# Side-chain swaps in a minibinder against a FAM69 kinase-domain protein

The surface covered by this minibinder is a largely helical patch of a FAM69 protein-kinase domain-containing protein from Euteleostomi. It mixes hydrophobic and polar side chains, and the 69-residue binder lays two helices across it. All structures and binding effects described here are computed, and none has been measured.

Target sequence: MIQLLQTSWEDRFHICFSLVQLLHYLAHSPLGSVTLLDFRPRQFVIVDGELKVTDLDDASNEETFCTSNRDCFMEFPARNFTLPCSVDGKCQSMNEKRNLYNAYRFFFTYLLPHSAPSSLKPLLDVIVNATGKNIQGIFLYQASKNLHDSAL

Starting binder: MSMDKKVLRQLKPMLSQVEKEISDAEKNGDDEEEIENLKEIKNYVESAIKSSKKAIKEEEEAEGGSDSQ

Co-folded model of the target and the binder:
Amino acid sequence: MIQLLQTSWEDRFHICFSLVQLLHYLAHSPLGSVTLLDFRPRQFVIVDGELKVTDLDDASNEETFCTSNRDCFMEFPARNFTLPCSVDGKCQSMNEKRNLYNAYRFFFTYLLPHSAPSSLKPLLDVIVNATGKNIQGIFLYQASKNLHDSAL
Amino acid sequence: MSMDKKVLRQLKPMLSQVEKEISDAEKNGDDEEEIENLKEIKNYVESAIKSSKKAIKEEEEAEGGSDSQ
């Protein structure tokens, strides 16, 4: 993590964009929505400026079953979330949102704001805060694609 | 087109989307914590729009000051 802060902002943005693409793929994988149960920086390596997962042994496509929203509790060191329990008895998007918040707390908060171009800061602030609230992956996926296509 | 203008173009649809999500969540009776999180994101989007408009206005004033004097 500290070594990445010594790279250019453009390199860090590309690394974060590759992570966003991975999160989108995991959320919509052929095996269903996949979460990385041991989501820590040591599970990743940089290959040609892109973030890659080294070990998928801790990946899970299992849904969390529920009878009410109280069963859909996600706990993190800095904040907790309660997700909707769907009529199908599954916690809505829990696997995806677990990955999104872990990506936020280990990567996005450190890599995206540091030395960012001033014209991009308003949009980056939205991306980082929306991900930190764990509200919508769609803001992250769309904003990251638009930034990649427009600036970088 | 300037990067500030490109950013503003991205932010405006985000505001519309989050406003729709808040309205849908309130109509559906979703959890109050989720609605509050959406409102916080709306505030960030509004603040970002304000910052981008300020930057664009400053760019136009600088261009006018250098070009039209």

On binder helix 1, M3, D4 and V7 lie against target S119 and L120, while L11, M14 and V18 cover target L123, A143 and F139. On helix 2, I41, V45 and A48 meet target I135, V126 and P122, respectively. Binder Q10 and Y44 hydrogen-bond to target N146 and N129, and binder E40 forms a salt bridge with target K133. Each mutant is compared with its parent sequence, the best design up to that point.

## L11V/S52M

Once L11V/S52M is made, the binder is predicted to grip more loosely than the parent sequence. Binder L11 originally rests on target L123, and S52 grazes target P122. The mutant cannot be placed reliably, so valine's shorter reach and methionine's bulk both remain possible causes.

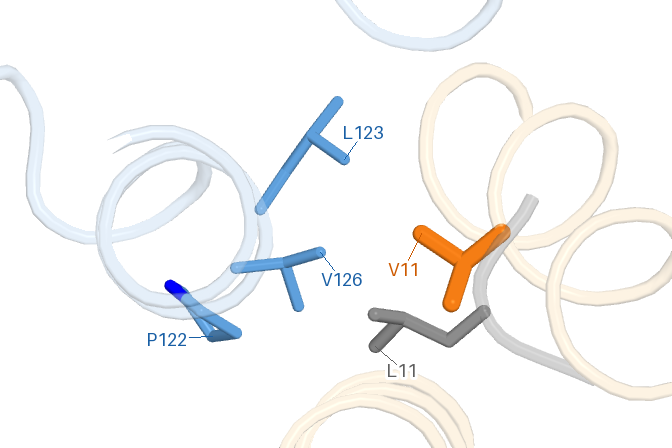
Binder swap L11V is shown near target P122, L123 and V126, with the old side chain gray, the new one orange and target residues blue. In every panel, a dashed line is a polar contact in that particular model; some don't hold up in repeat predictions, and the text doesn't count them.

## N37Q

N37Q brings a predicted loss of affinity. N37, on binder helix 2, lies against target I135. Glutamine keeps the amide but extends it by a methylene, which may fit poorly, although no dependable pose is available to show this.

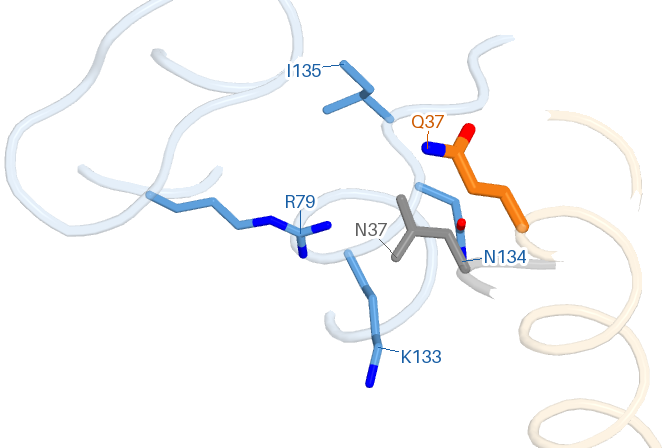
Binder swap N37Q is shown with target R79, K133, N134 and I135.

## V18E/E21A

Assessed for binding, V18E/E21A is computed to be weaker than the parent sequence. On binder helix 1, V18 contacts target F139 and E21 brushes target Q136. The mutant's placement is uncertain; a carboxylate beside the phenyl ring could be costly, but the swaps are not separated.

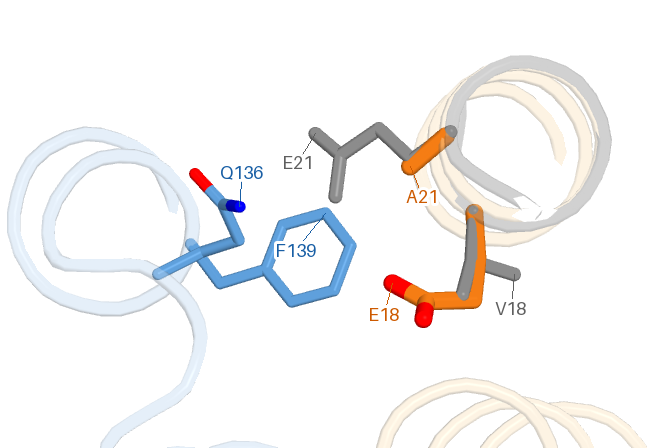
Binder swaps V18E/E21A are laid onto the parent's pose beside target Q136 and F139.

## D4W/S51L

With D4W/S51L in place, a much looser grip is expected. In the parent sequence, binder D4 meets target S119 and binder S51 just reaches target P122. Both swaps add hydrophobic bulk that this end of the site may not accommodate, and no convincing pose emerges.

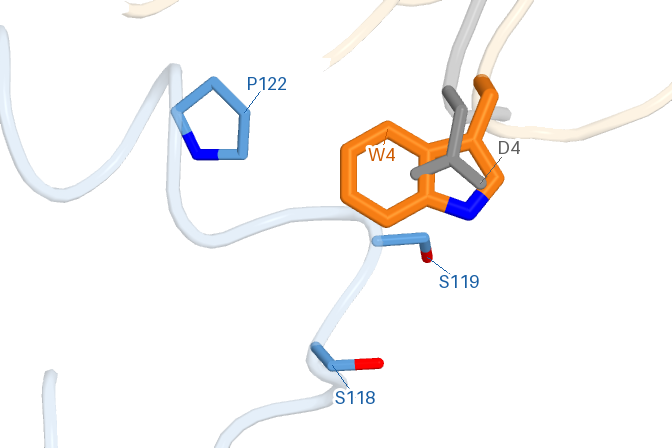
Binder swap D4W is shown with target S118, S119 and P122.

## D4T/V18A

D4T/V18A lowers predicted affinity. It alters the binder's contact with target S119 and shortens the side chain facing target F139. Lost packing is plausible, but the mutant's position is too uncertain to tell.

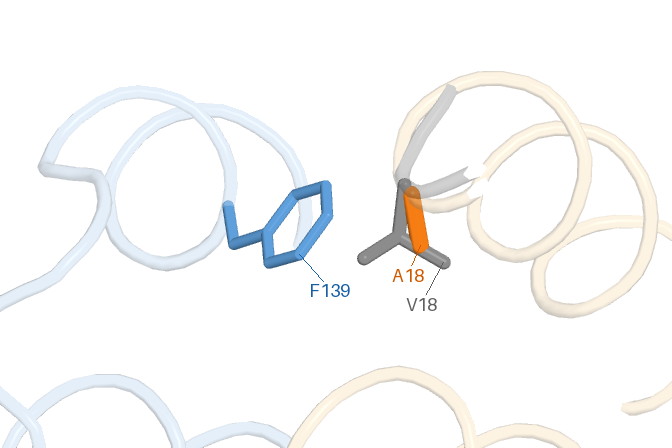
Binder swap V18A is laid onto the parent's pose beside target F139.

## K27A

In modelled binding, K27A is about as strong as the parent sequence. Neither side chain at this helix 1 position steadily touches the target, which probably explains the tolerance. Binder V18 loses contact with target F139, and binder Y44 its hydrogen bond to target N129, without evident cost. The starting design remains the parent.

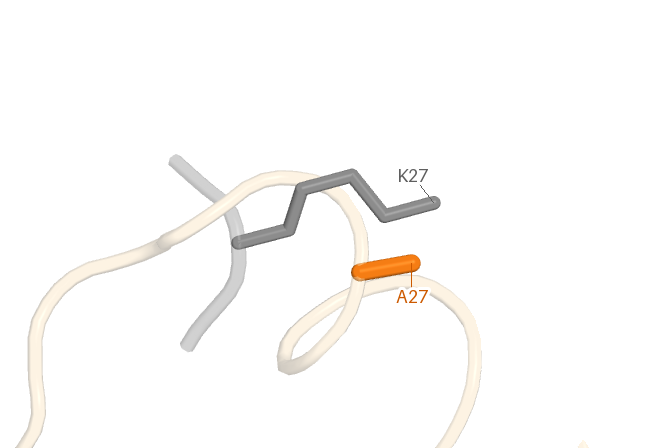
Binder swap K27A is shown with no target residue close enough to draw.

## V7R/S52D

Once V7R/S52D is made, the binder is predicted to hold far more loosely. Binder V7 originally sits on target L120, with S52 at the fringe of target P122. Bringing charges to these nonpolar residues probably carries a desolvation cost, though the mutant has no trustworthy pose.

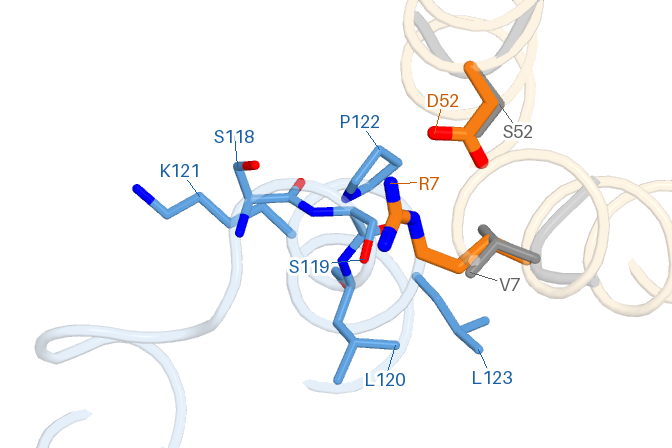
Binder swaps V7R/S52D are laid onto the parent's pose along target S118 to L123.

## Q17M/E21F

Q17M/E21F gives a large predicted gain in affinity. On binder helix 1, Q17 has no steady partner and E21 only skims target Q136. Now M17 lies on target F139 and Q142, and F21 nestles among target I135, Q136, I138 and F139.

Flexible methionine and aromatic phenylalanine plausibly bury a hydrophobic patch that the polar residues left underused, though their shares are unknown. Elsewhere, binder M14 gains target V126 and binder N37 gains target K133, while binder D4 and V18 lose their packing. This mutant becomes the parent sequence.

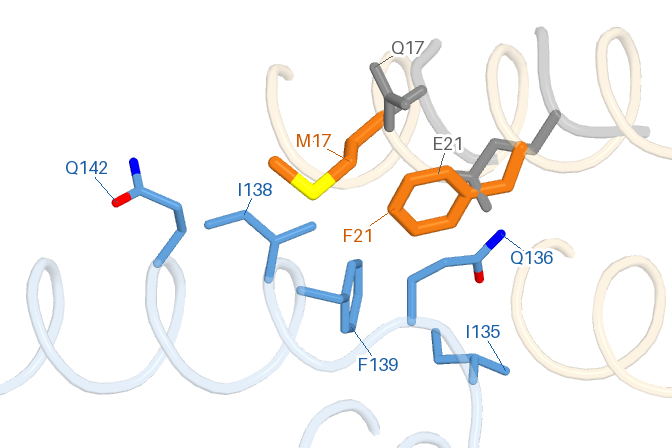
Binder swaps Q17M/E21F are shown with target I135, Q136, I138, F139 and Q142.

## Q10F/Y44F

Binding of Q10F/Y44F is computed to be far weaker than that of the new parent. Binder Q10 contacts target L123 and N146, whereas F10 meets target N146 and S150, polar company that may suit an amide better. Binder F44 keeps tyrosine's contact with target N129 but lacks its hydroxyl. Either swap could contribute.

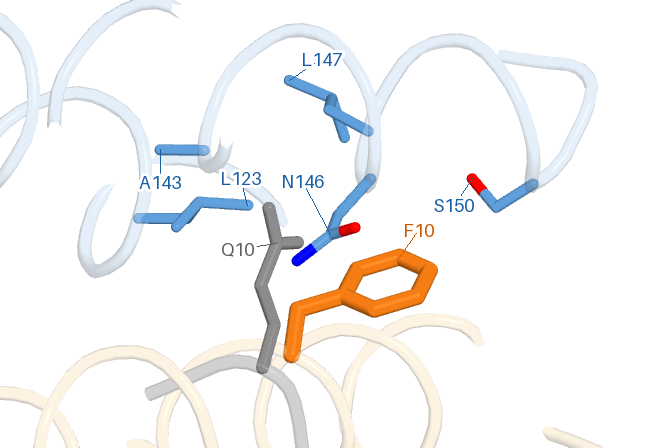
Binder swap Q10F is shown with target L123, A143, N146, L147 and S150.

## M14I

With M14I made, the predicted grip is much looser. Binder M14 spans target L123, V126, F139 and A143, of which isoleucine retains only F139 and A143. Binder Q10 picks up target S150, apparently to little benefit. The centre of the site seems to need methionine's unbranched reach as well as its hydrophobicity.

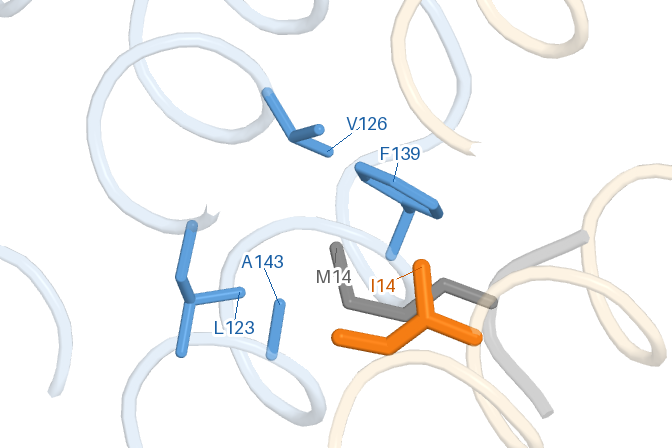
Binder swap M14I is shown with target L123, V126, F139 and A143.

## M14W/N37E

M14W/N37E produces a large predicted loss of affinity. It replaces the binder's central methionine and the asparagine resting on target K133, and no reliable complex results. A rigid indole may be too bulky for the methionine's space, but the glutamate could also be responsible.

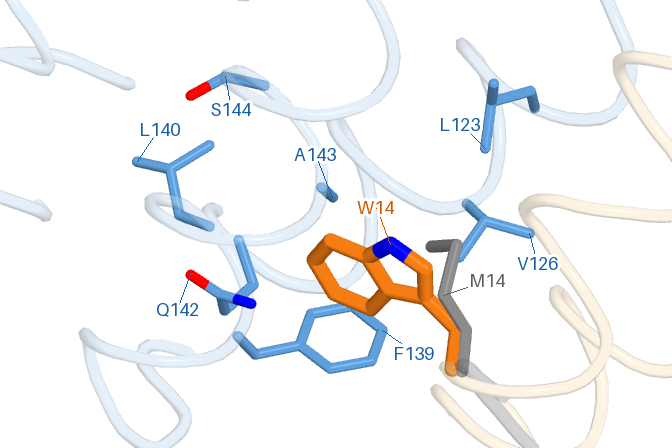
Binder swap M14W is laid onto the parent's pose among target residues including L123, V126, F139 and A143.

## E34R/I41L

Assessed against the target, E34R/I41L is predicted to bind far less strongly. Binder I41 contacts target N129, A130, K133 and I135; leucine keeps A130 and otherwise meets N134 and F139. Binder E34 lightly touches target T82 and K97, whereas arginine grazes target Q136. Binder M14, M17 and L38 also lose contacts, suggesting that altered branching, charge reversal or both disturb the wider fit.

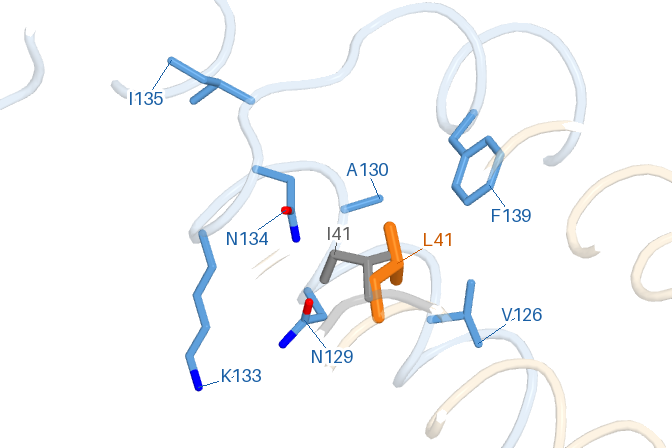
Binder swap I41L is shown with target residues including A130, K133, N134, I135 and F139.

## S52T

Once S52T is made, the binder is expected to grip more tightly. Both serine and threonine make only glancing contact with target P122 from helix 2, so the contacts do not explain the gain. S52T joins Q17M/E21F in the parent sequence.

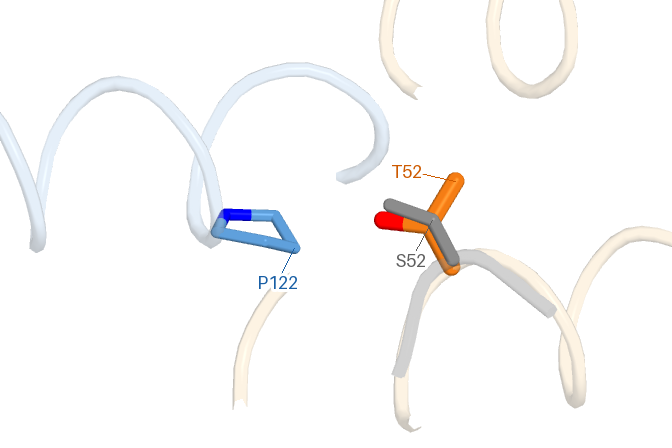
Binder swap S52T is shown beside target P122.

## E33D/Y44N

E33D/Y44N raises predicted affinity. Binder Y44 leans on target N129; the smaller asparagine keeps that contact, adds target V126 and hydrogen-bonds to target D125. A compact amide appears to suit this partly polar edge. Binder residue 33 has no steady target contact in either form, but may act indirectly.

Binder loop residues D30 and D31 now reach target P84 and T82, and binder V18 regains target F139, while binder M14 and M17 give up some packing. Both swaps are carried forward.

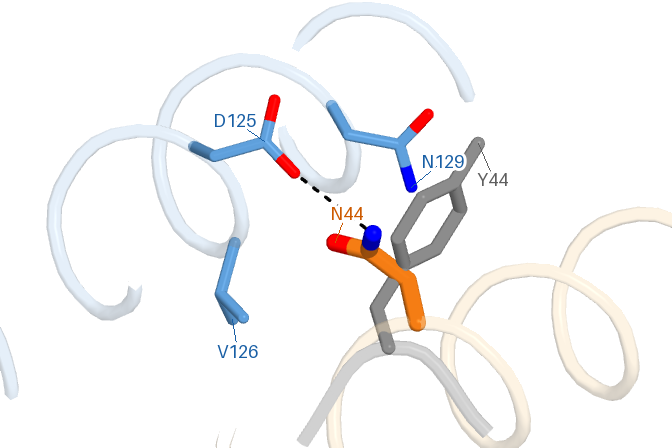
Binder swap Y44N is shown with target D125, V126 and N129.

## V7A/F21N

In computed binding, V7A/F21N is weaker than the parent sequence. Binder V7 sits against target L120 and L123, which alanine scarcely reaches. Binder N21 hydrogen-bonds to target Q142 in place of the ring's broad packing around target I135 and F139, and the binder shifts. The new bond seemingly cannot repay the hydrophobic contact lost at these positions.

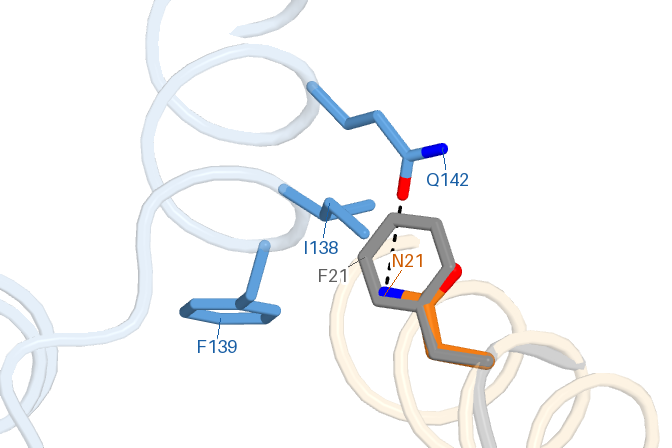
Binder swap F21N is shown with target I138, F139 and Q142, with the old binder laid onto the new pose.

## E34M

With E34M in place, the modelled grip is far looser. In the current parent, binder E34 lies against target strand residues F81 and T82 and hydrogen-bonds to the T82 backbone and to target N134. Methionine contacts target P84 instead, and binder N44 also loses its bond to target D125. The carboxylate probably anchors helix 2 in a way that a thioether cannot.

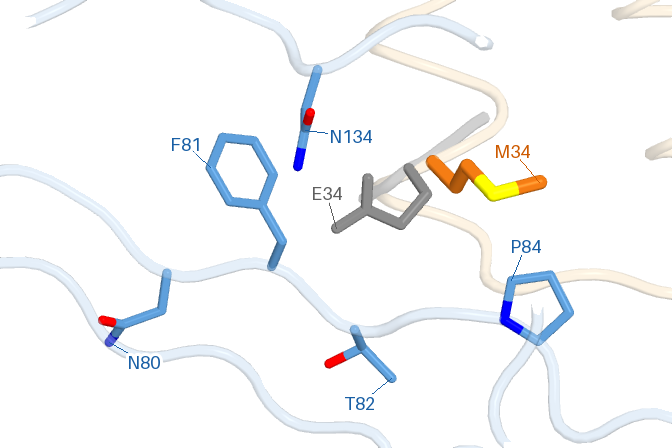
Binder swap E34M is shown with target N80, F81, T82, P84 and N134.

## M17V/F21N

M17V/F21N leads to a large predicted drop in affinity. The packing of binder M17 and F21 dwindles to faint contacts, V17 with target F139 and N21 with target I138. The binder shifts, its loop contacts rearrange, and its E34 leaves target F81. These smaller side chains probably leave the hydrophobic patch poorly covered.

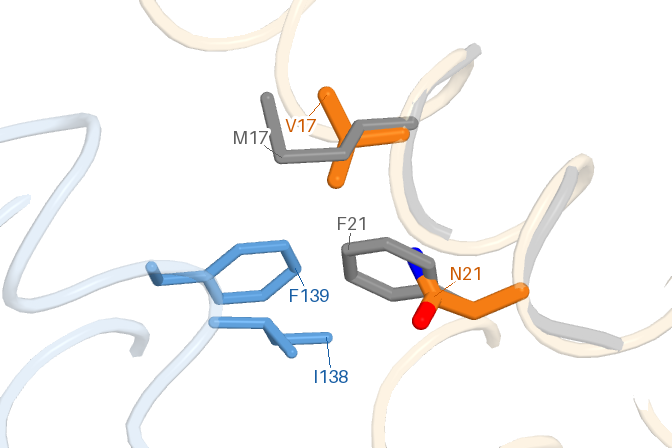
Binder swaps M17V/F21N are shown with target I138 and F139, with the old binder laid onto the new pose.

## The Q17M/E21F/E33D/Y44N/S52T design

The best design overall carries Q17M/E21F/E33D/Y44N/S52T. It is predicted to bind far more strongly than the starting binder, through a confidently modelled interface.

Final sequence: MSMDKKVLRQLKPMLSMVEKFISDAEKNGDDEDEIENLKEIKNNVESAIKSTKKAIKEEEEAEGGSDSQ

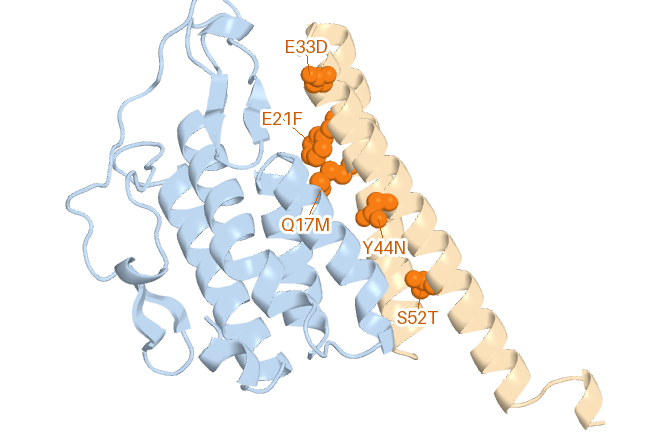
The final complex is shown with the target pale blue, the binder pale orange and side chains that differ from the start as orange spheres.

The predictions favor a hydrophobic face on binder helix 1: V7 and L11 over target L120 and L123, a flexible M14 between target L123 and F139, and M17, V18 and an aromatic F21 around target F139. On helix 2, binder I41, V45 and A48 continue this nonpolar surface.

At the rim, they favor polar partners, most clearly binder E34 for target T82 and N134. The preferred design also places binder N44 by target D125, Q10 by target N146, and N37 and E40 by target K133, with threonine at binder position 52. The predictions argue against branching at position 14 or removing the carboxylate at 34. Less directly, since those swaps come in pairs, they discourage charging or shrinking the hydrophobic face and adding bulk near target S119 and P122.